Designing a minibinder against a DUF1840 domain-containing protein from Thiotrichaceae

Target sequence: MMIRFESKTGSTVTMFEKDAEAMLRMMDQSGVIPSAIRGEDIGSALTSLQSHLGTESAAVTEDGSNGEEDDAVDLPTRAYPLIQLLESAAANNESVMWDYNHSPL

Starting binder, 79 residues: SLEGMSFIKYMIAAPRVVAQAKEWSESGQKGEAEYMVGVFIEFVVDDPNLSPKVKKIILDELFKQFRKEGLDFLVKKFQ

The two are predicted to dock like this:
Amino acid sequence: MMIRFESKTGSTVTMFEKDAEAMLRMMDQSGVIPSAIRGEDIGSALTSLQSHLGTESAAVTEDGSNGEEDDAVDLPTRAYPLIQLLESAAANNESVMWDYNHSPL
Amino acid sequence: SLEGMSFIKYMIAAPRVVAQAKEWSESGQKGEAEYMVGVFIEFVVDDPNLSPKVKKIILDELFKQFRKEGLDFLVKKFQ
């Protein structure tokens, strides 16, 4: 299913549960859904996330994208919208929360 | 409406927030429960799409569920 991250300012990012769980693990979060992070704690979570993404990116040769299909979109690229949301939230000292994305439909 | 969508979002999330707070409380992690619940309440209180009346409805339901699940320490902390 889909996971929605939301900042207090109303920015949102939605991703598949497997990607969200991977991001949360790389942020050194418990991986619990639902949960939250306060703005003052986001900086260390971002550092951890980007460090883990850098390690995984280094395991893949950087001499070019293969241009493969949806499963070929690399994890750092899929992480970028969440990184942007977290950077903005950290800059504004805004909390972020996440939960399953249950549309009323 | 934006108010209706926000209301539904919080009413759907509330029982999951309560269940997670209960898990943390039972594992001796009341601080983690207070941390998460504090953020959830902050989102409700500061939501620009919600009237004060609707905010009260959401928070009253949340606290009702906390009492039902034996989480009175959260009601005392945040009421």

The site consists mainly of target strands and loops, faced by two binder helices. From helix 1, Lys9 and Arg16 form salt bridges with the target's Glu6 and Asp99, while Trp24 rests on its Val32. From helix 2, Tyr35 lies against the target's Ile37 and Arg38, Phe43 spans its residues 6–8 and 95–97, and Glu42 and Asp46 pair with its Lys8. All structures and outcomes here come from comparing computed predictions, and none is measured.

1. G38A with E42N brings a large predicted loss against the starting design. The candidate cannot be placed reliably on the target, so its contacts are unknown. Binder Glu42 normally pairs with target Lys8 and hydrogen-bonds to Ser95. A shorter, neutral asparagine cannot supply that salt bridge, although the added methyl near target Arg38 may also matter.

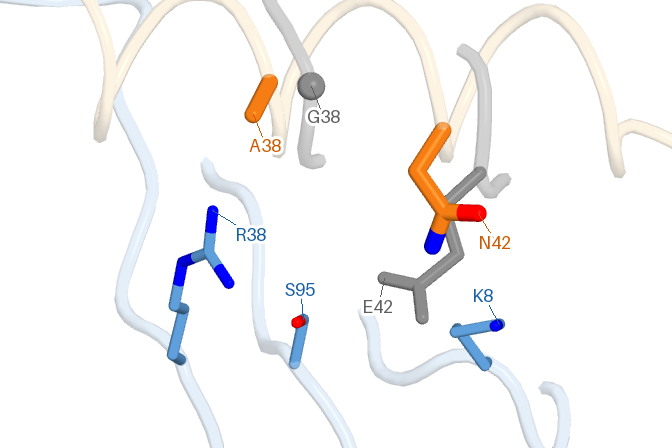
E42N and G38A beside target Lys8, Arg38 and Ser95, with old side chains gray, new ones orange and target residues blue. Throughout, dashed lines are the polar contacts of just the one model drawn; the text goes by what most predictions agree on, which may be fewer bonds.

2. R16S with F43S underperforms badly in silico, again leaving no trustworthy model of the complex. Serine offers neither the charge that binder Arg16 presents to target Asp99 nor the broad ring that Phe43 lays across the strands. Either loss could be responsible.

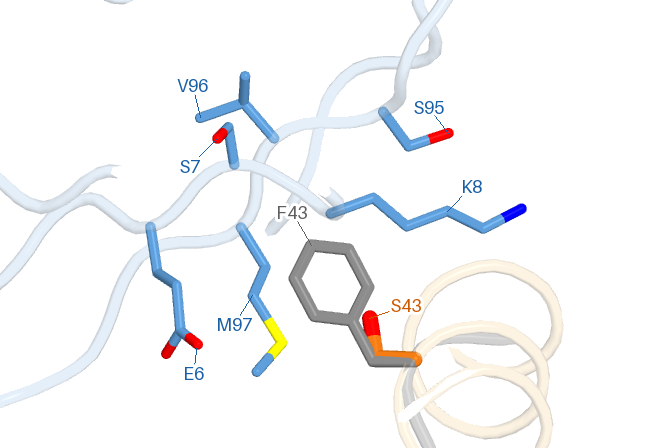
F43S, overlaid on the earlier design's pose, with target residues 6–8 and 95–97.

3. R16Q with Y35F is predicted to be very damaging, and its placement is uncertain. Glutamine removes the charge facing target Asp99. Phenylalanine keeps the ring of binder Tyr35 but lacks its hydroxyl, presumably forfeiting hydrogen bonds to target Asp41 and the Arg38 backbone.

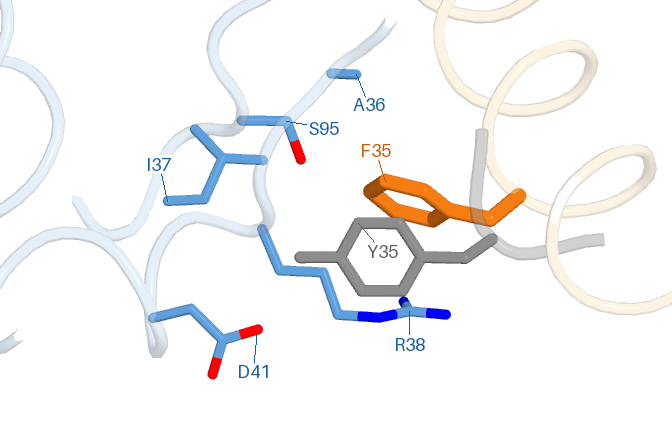
Y35F near target Ile37, Arg38 and Asp41.

4. With R16K and V17L, predicted binding is reduced. Lysine preserves the salt bridge to target Asp99 but gives up arginine's packing against Pro34, Tyr100 and His102, suggesting that charge alone is insufficient. Binder Leu17 finds no lasting partner, Ile12 loses target His102, and Met36 gains target Pro34.

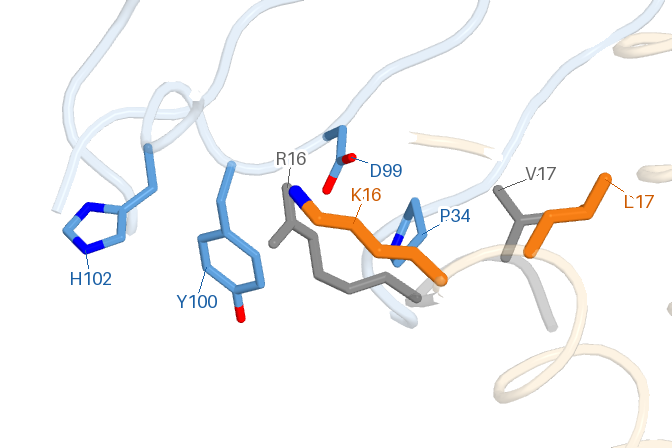
R16K and V17L with target Pro34, Asp99, Tyr100 and His102.

5. The candidate carrying A13W and F43L is expected to be a weaker binder. Tryptophan gains contact with target Glu6 and Met97 and hydrogen-bonds to Asp99. Leucine, however, reaches only target Lys8 and Met97, and losing the ring's wider coverage may outweigh those additions.

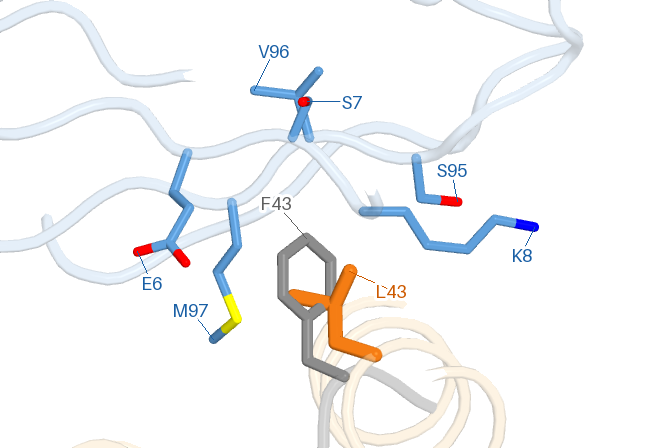
F43L against target residues 6–8 and 95–97.

6. A13R with W24F gives a large predicted gain, and both changes enter the running best. Where alanine only grazes target Asp99, arginine reaches Glu6 to form a salt bridge, despite the target's positive Arg4 nearby. Phenylalanine keeps tryptophan's contact with target Val32. The new charge pair is a plausible explanation, but neither change is tested alone.

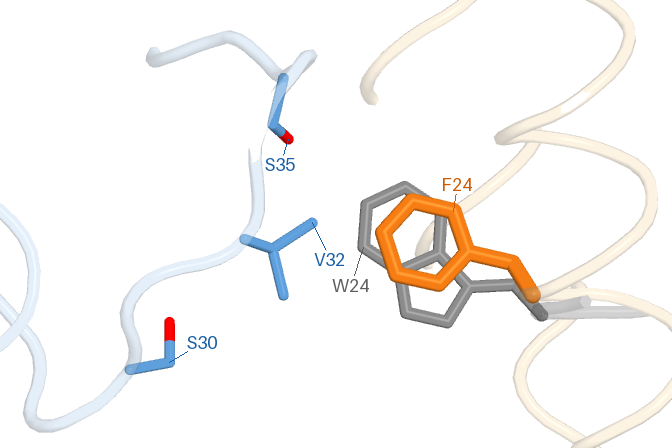
W24F beside target Ser30, Val32 and Ser35.

7. F24H with Y35M greatly underperforms the new running best in silico. The more polar histidine lets go of target Val32. Methionine lies against target Ala36 and Arg38 without making tyrosine's hydrogen bonds, so both helices appear to lose some hold.

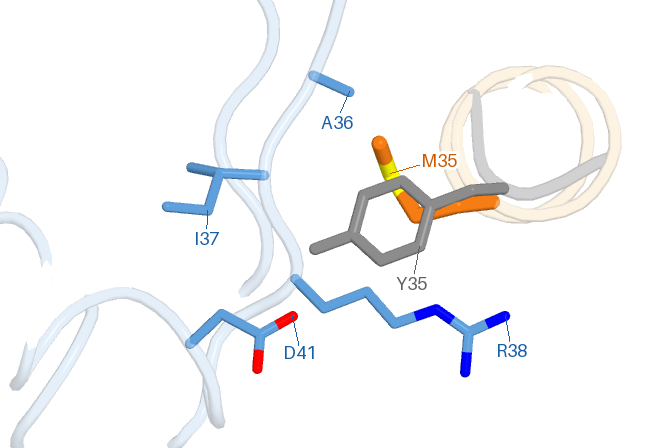
Y35M among target Ala36, Ile37, Arg38 and Asp41.

8. R13S and R16M together produce a predicted loss. The salt bridges to target Glu6 and Asp99 both disappear, leaving serine brushing Asp99 and methionine resting on Tyr100. Neutral side chains seem a poorer match for this acidic patch.

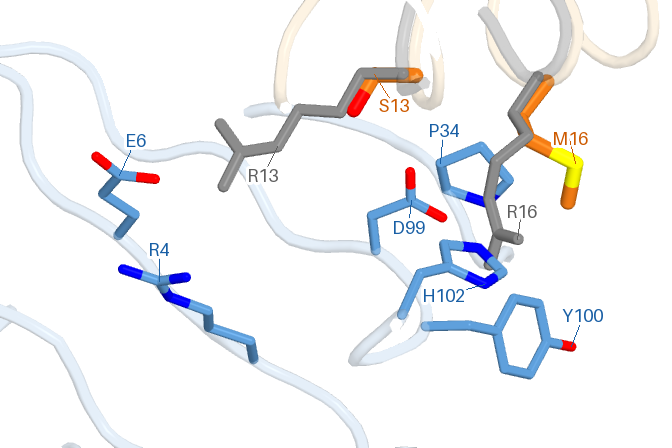
R16M and R13S with target Glu6, Asp99 and Tyr100.

9. F40Y with E69Q leaves predicted binding essentially unchanged, and the running best stays. Either ring at binder position 40 contacts target Met97, while position 69, on helix 3, has no persistent target partner before or after. The preserved contacts fit the outcome.

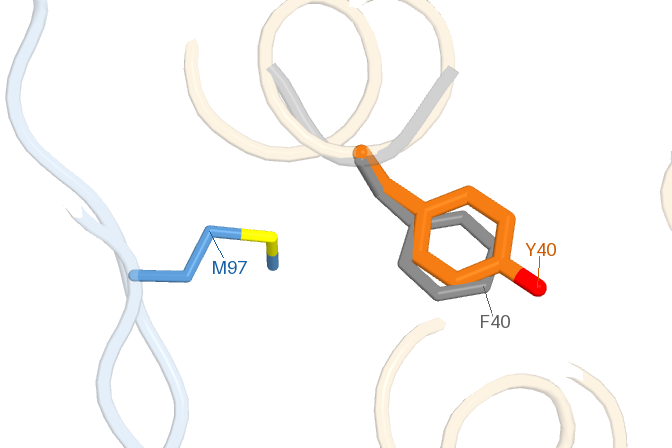
F40Y next to target Met97.

10. Predicted binding falls sharply with R13H and R16I. Histidine hydrogen-bonds to target Asp99, and isoleucine settles against target Pro34 and His102. These contacts apparently cannot replace the salt bridges of the longer, charged arginines.

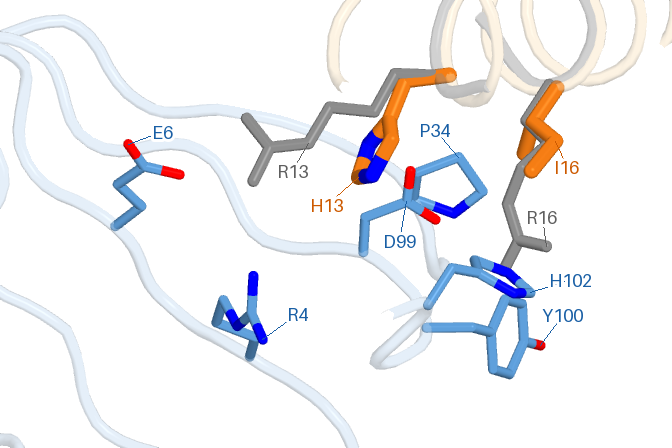
R16I and R13H near target Glu6, Pro34, Asp99 and His102.

11. K9T with F24L is predicted to be highly damaging. Threonine loses lysine's salt bridge to target Glu6, and leucine fails to maintain contact with target Val32. Leucine is hydrophobic too, so reaching that valine may depend on size and shape.

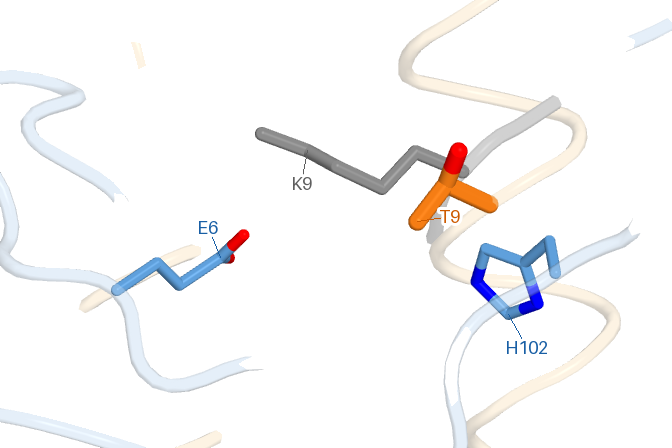
K9T with target Glu6 and His102.

12. M36F with G38D outperforms the running best in silico, and both changes are carried forward. Methionine contacts only target Ser35, whereas phenylalanine also covers Pro34, Ala36 and Met97. Aspartate adds a salt bridge to target Arg38 where glycine offers no side chain. Either or both may help, even as binder Gln20 loses target Val32.

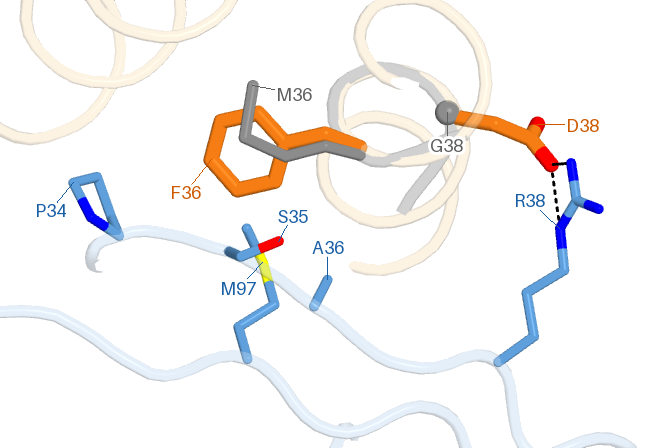
M36F and G38D with target Pro34, Ser35, Ala36, Arg38 and Met97.

13. R16L with Y35E is expected to make a much weaker binder. In the running best, Arg16 now leans on and hydrogen-bonds to target His102, and leucine does neither. Glutamate loses tyrosine's hydrogen bonds and brings a negative charge near target Asp41, which probably repels it.

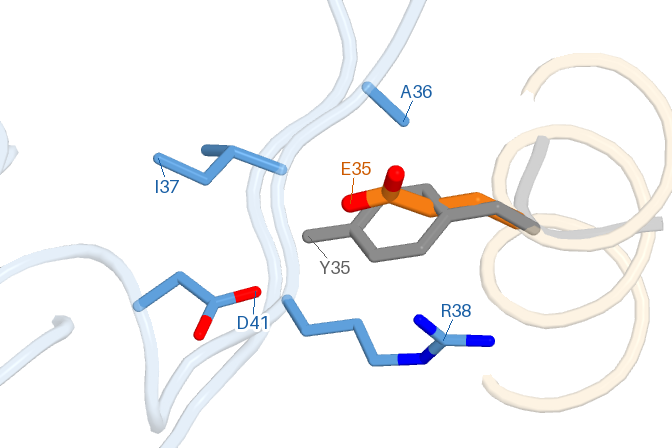
Y35E beside target Ile37, Arg38 and Asp41.

14. A large predicted loss follows R13E with R16N. Glutamate pairs with target Arg4 but also sits near the like-charged Glu6, while asparagine gives up the hydrogen bond to target His102. Pairing with Arg4 does not appear to repay these costs.

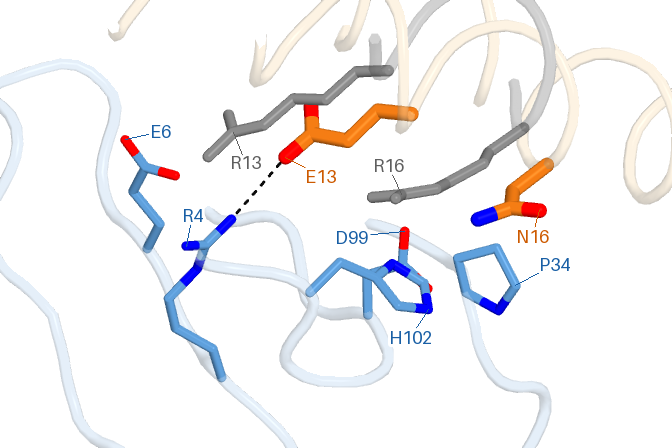
R13E and R16N with target Arg4, Glu6, Asp99 and His102.

15. Y35D with D46E underperforms in silico. The short aspartate only skims target Arg38, although binder Val39 gains contact there. Binder Glu46 retains both packing and salt bridge with target Lys8, making the missing tyrosine the likelier cause.

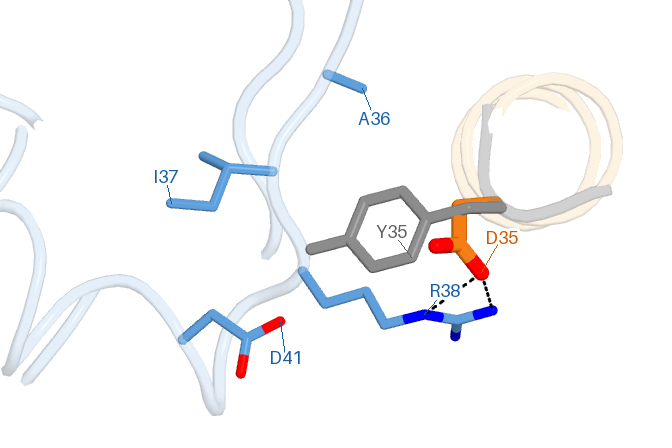
Y35D near target Ile37, Arg38 and Asp41.

16. With K9D and F36W, predicted binding is greatly reduced. Binder position 9 trades its salt bridge with target Glu6 for one with Arg4. Tryptophan touches the same target residues as phenylalanine, so the charge reversal is the more visible suspect, though extra bulk could contribute.

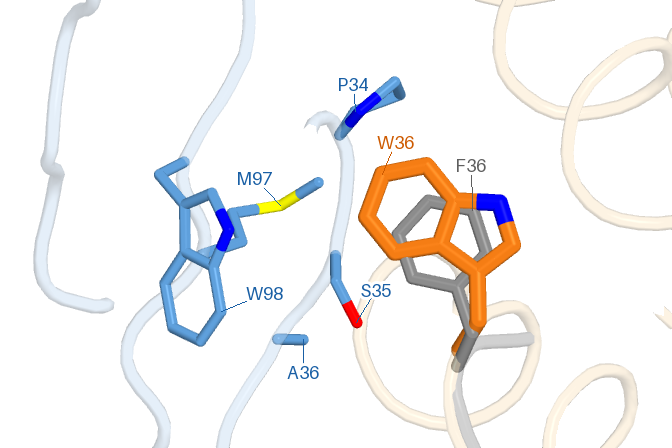
F36W against target Pro34, Ser35, Ala36 and Met97.

17. Y35E with E42L is predicted to be severely damaging. Glutamate forms a salt bridge with target Arg38 this time, yet still lies near Asp41 and lacks tyrosine's hydrogen bonds. Leucine surrenders the salt bridge to target Lys8 and the hydrogen bond to Ser95, probably compounding the loss.

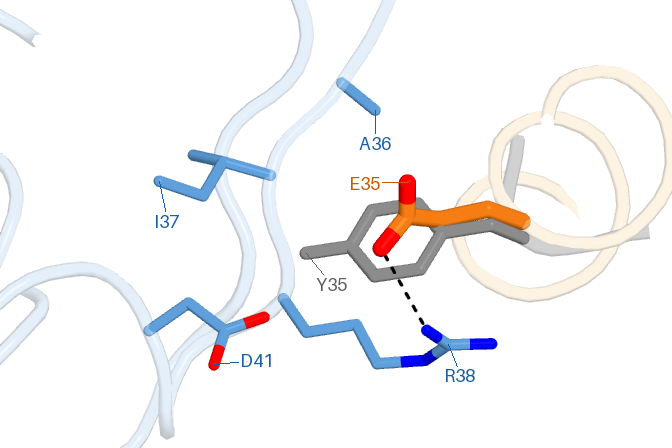
Y35E with target Ala36, Ile37, Arg38 and Asp41.

The overall best is candidate 12, which carries A13R, W24F, M36F and G38D and is expected to be a much stronger binder than the starting design.

Final sequence: SLEGMSFIKYMIRAPRVVAQAKEFSESGQKGEAEYFVDVFIEFVVDDPNLSPKVKKIILDELFKQFRKEGLDFLVKKFQ

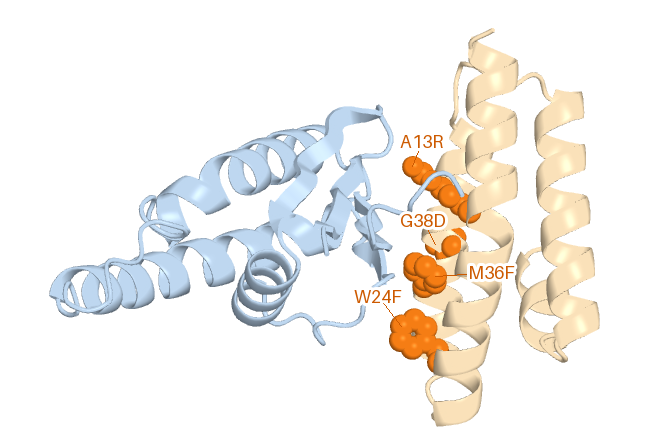
The final complex, with the target pale blue, the binder pale orange and side chains that differ from the start as orange spheres.

Because changes come in pairs, preferences at single positions remain inferences. On binder helix 1, the predictions favor long, positive side chains: Lys9 and Arg13 for target Glu6, and Arg16 for the region around target Asp99 and His102. They also favor a hydrophobic ring, Phe24, against target Val32.

On helix 2, they favor aromatic packing alongside acidic residues. Tyr35 supplies a ring and hydrogen bonds at target Arg38 and Asp41, Phe36 covers target residues 34–36 and Met97, and Phe43 spans the strands. Asp38 complements target Arg38, while Glu42 and Asp46 meet target Lys8. Conservative changes at binder positions 40 and 69 are predicted to be tolerated. The predictions argue against neutralizing or reversing the positive charges at binder positions 9, 13 and 16, removing the charge of Glu42, shrinking the interface rings, or replacing Tyr35.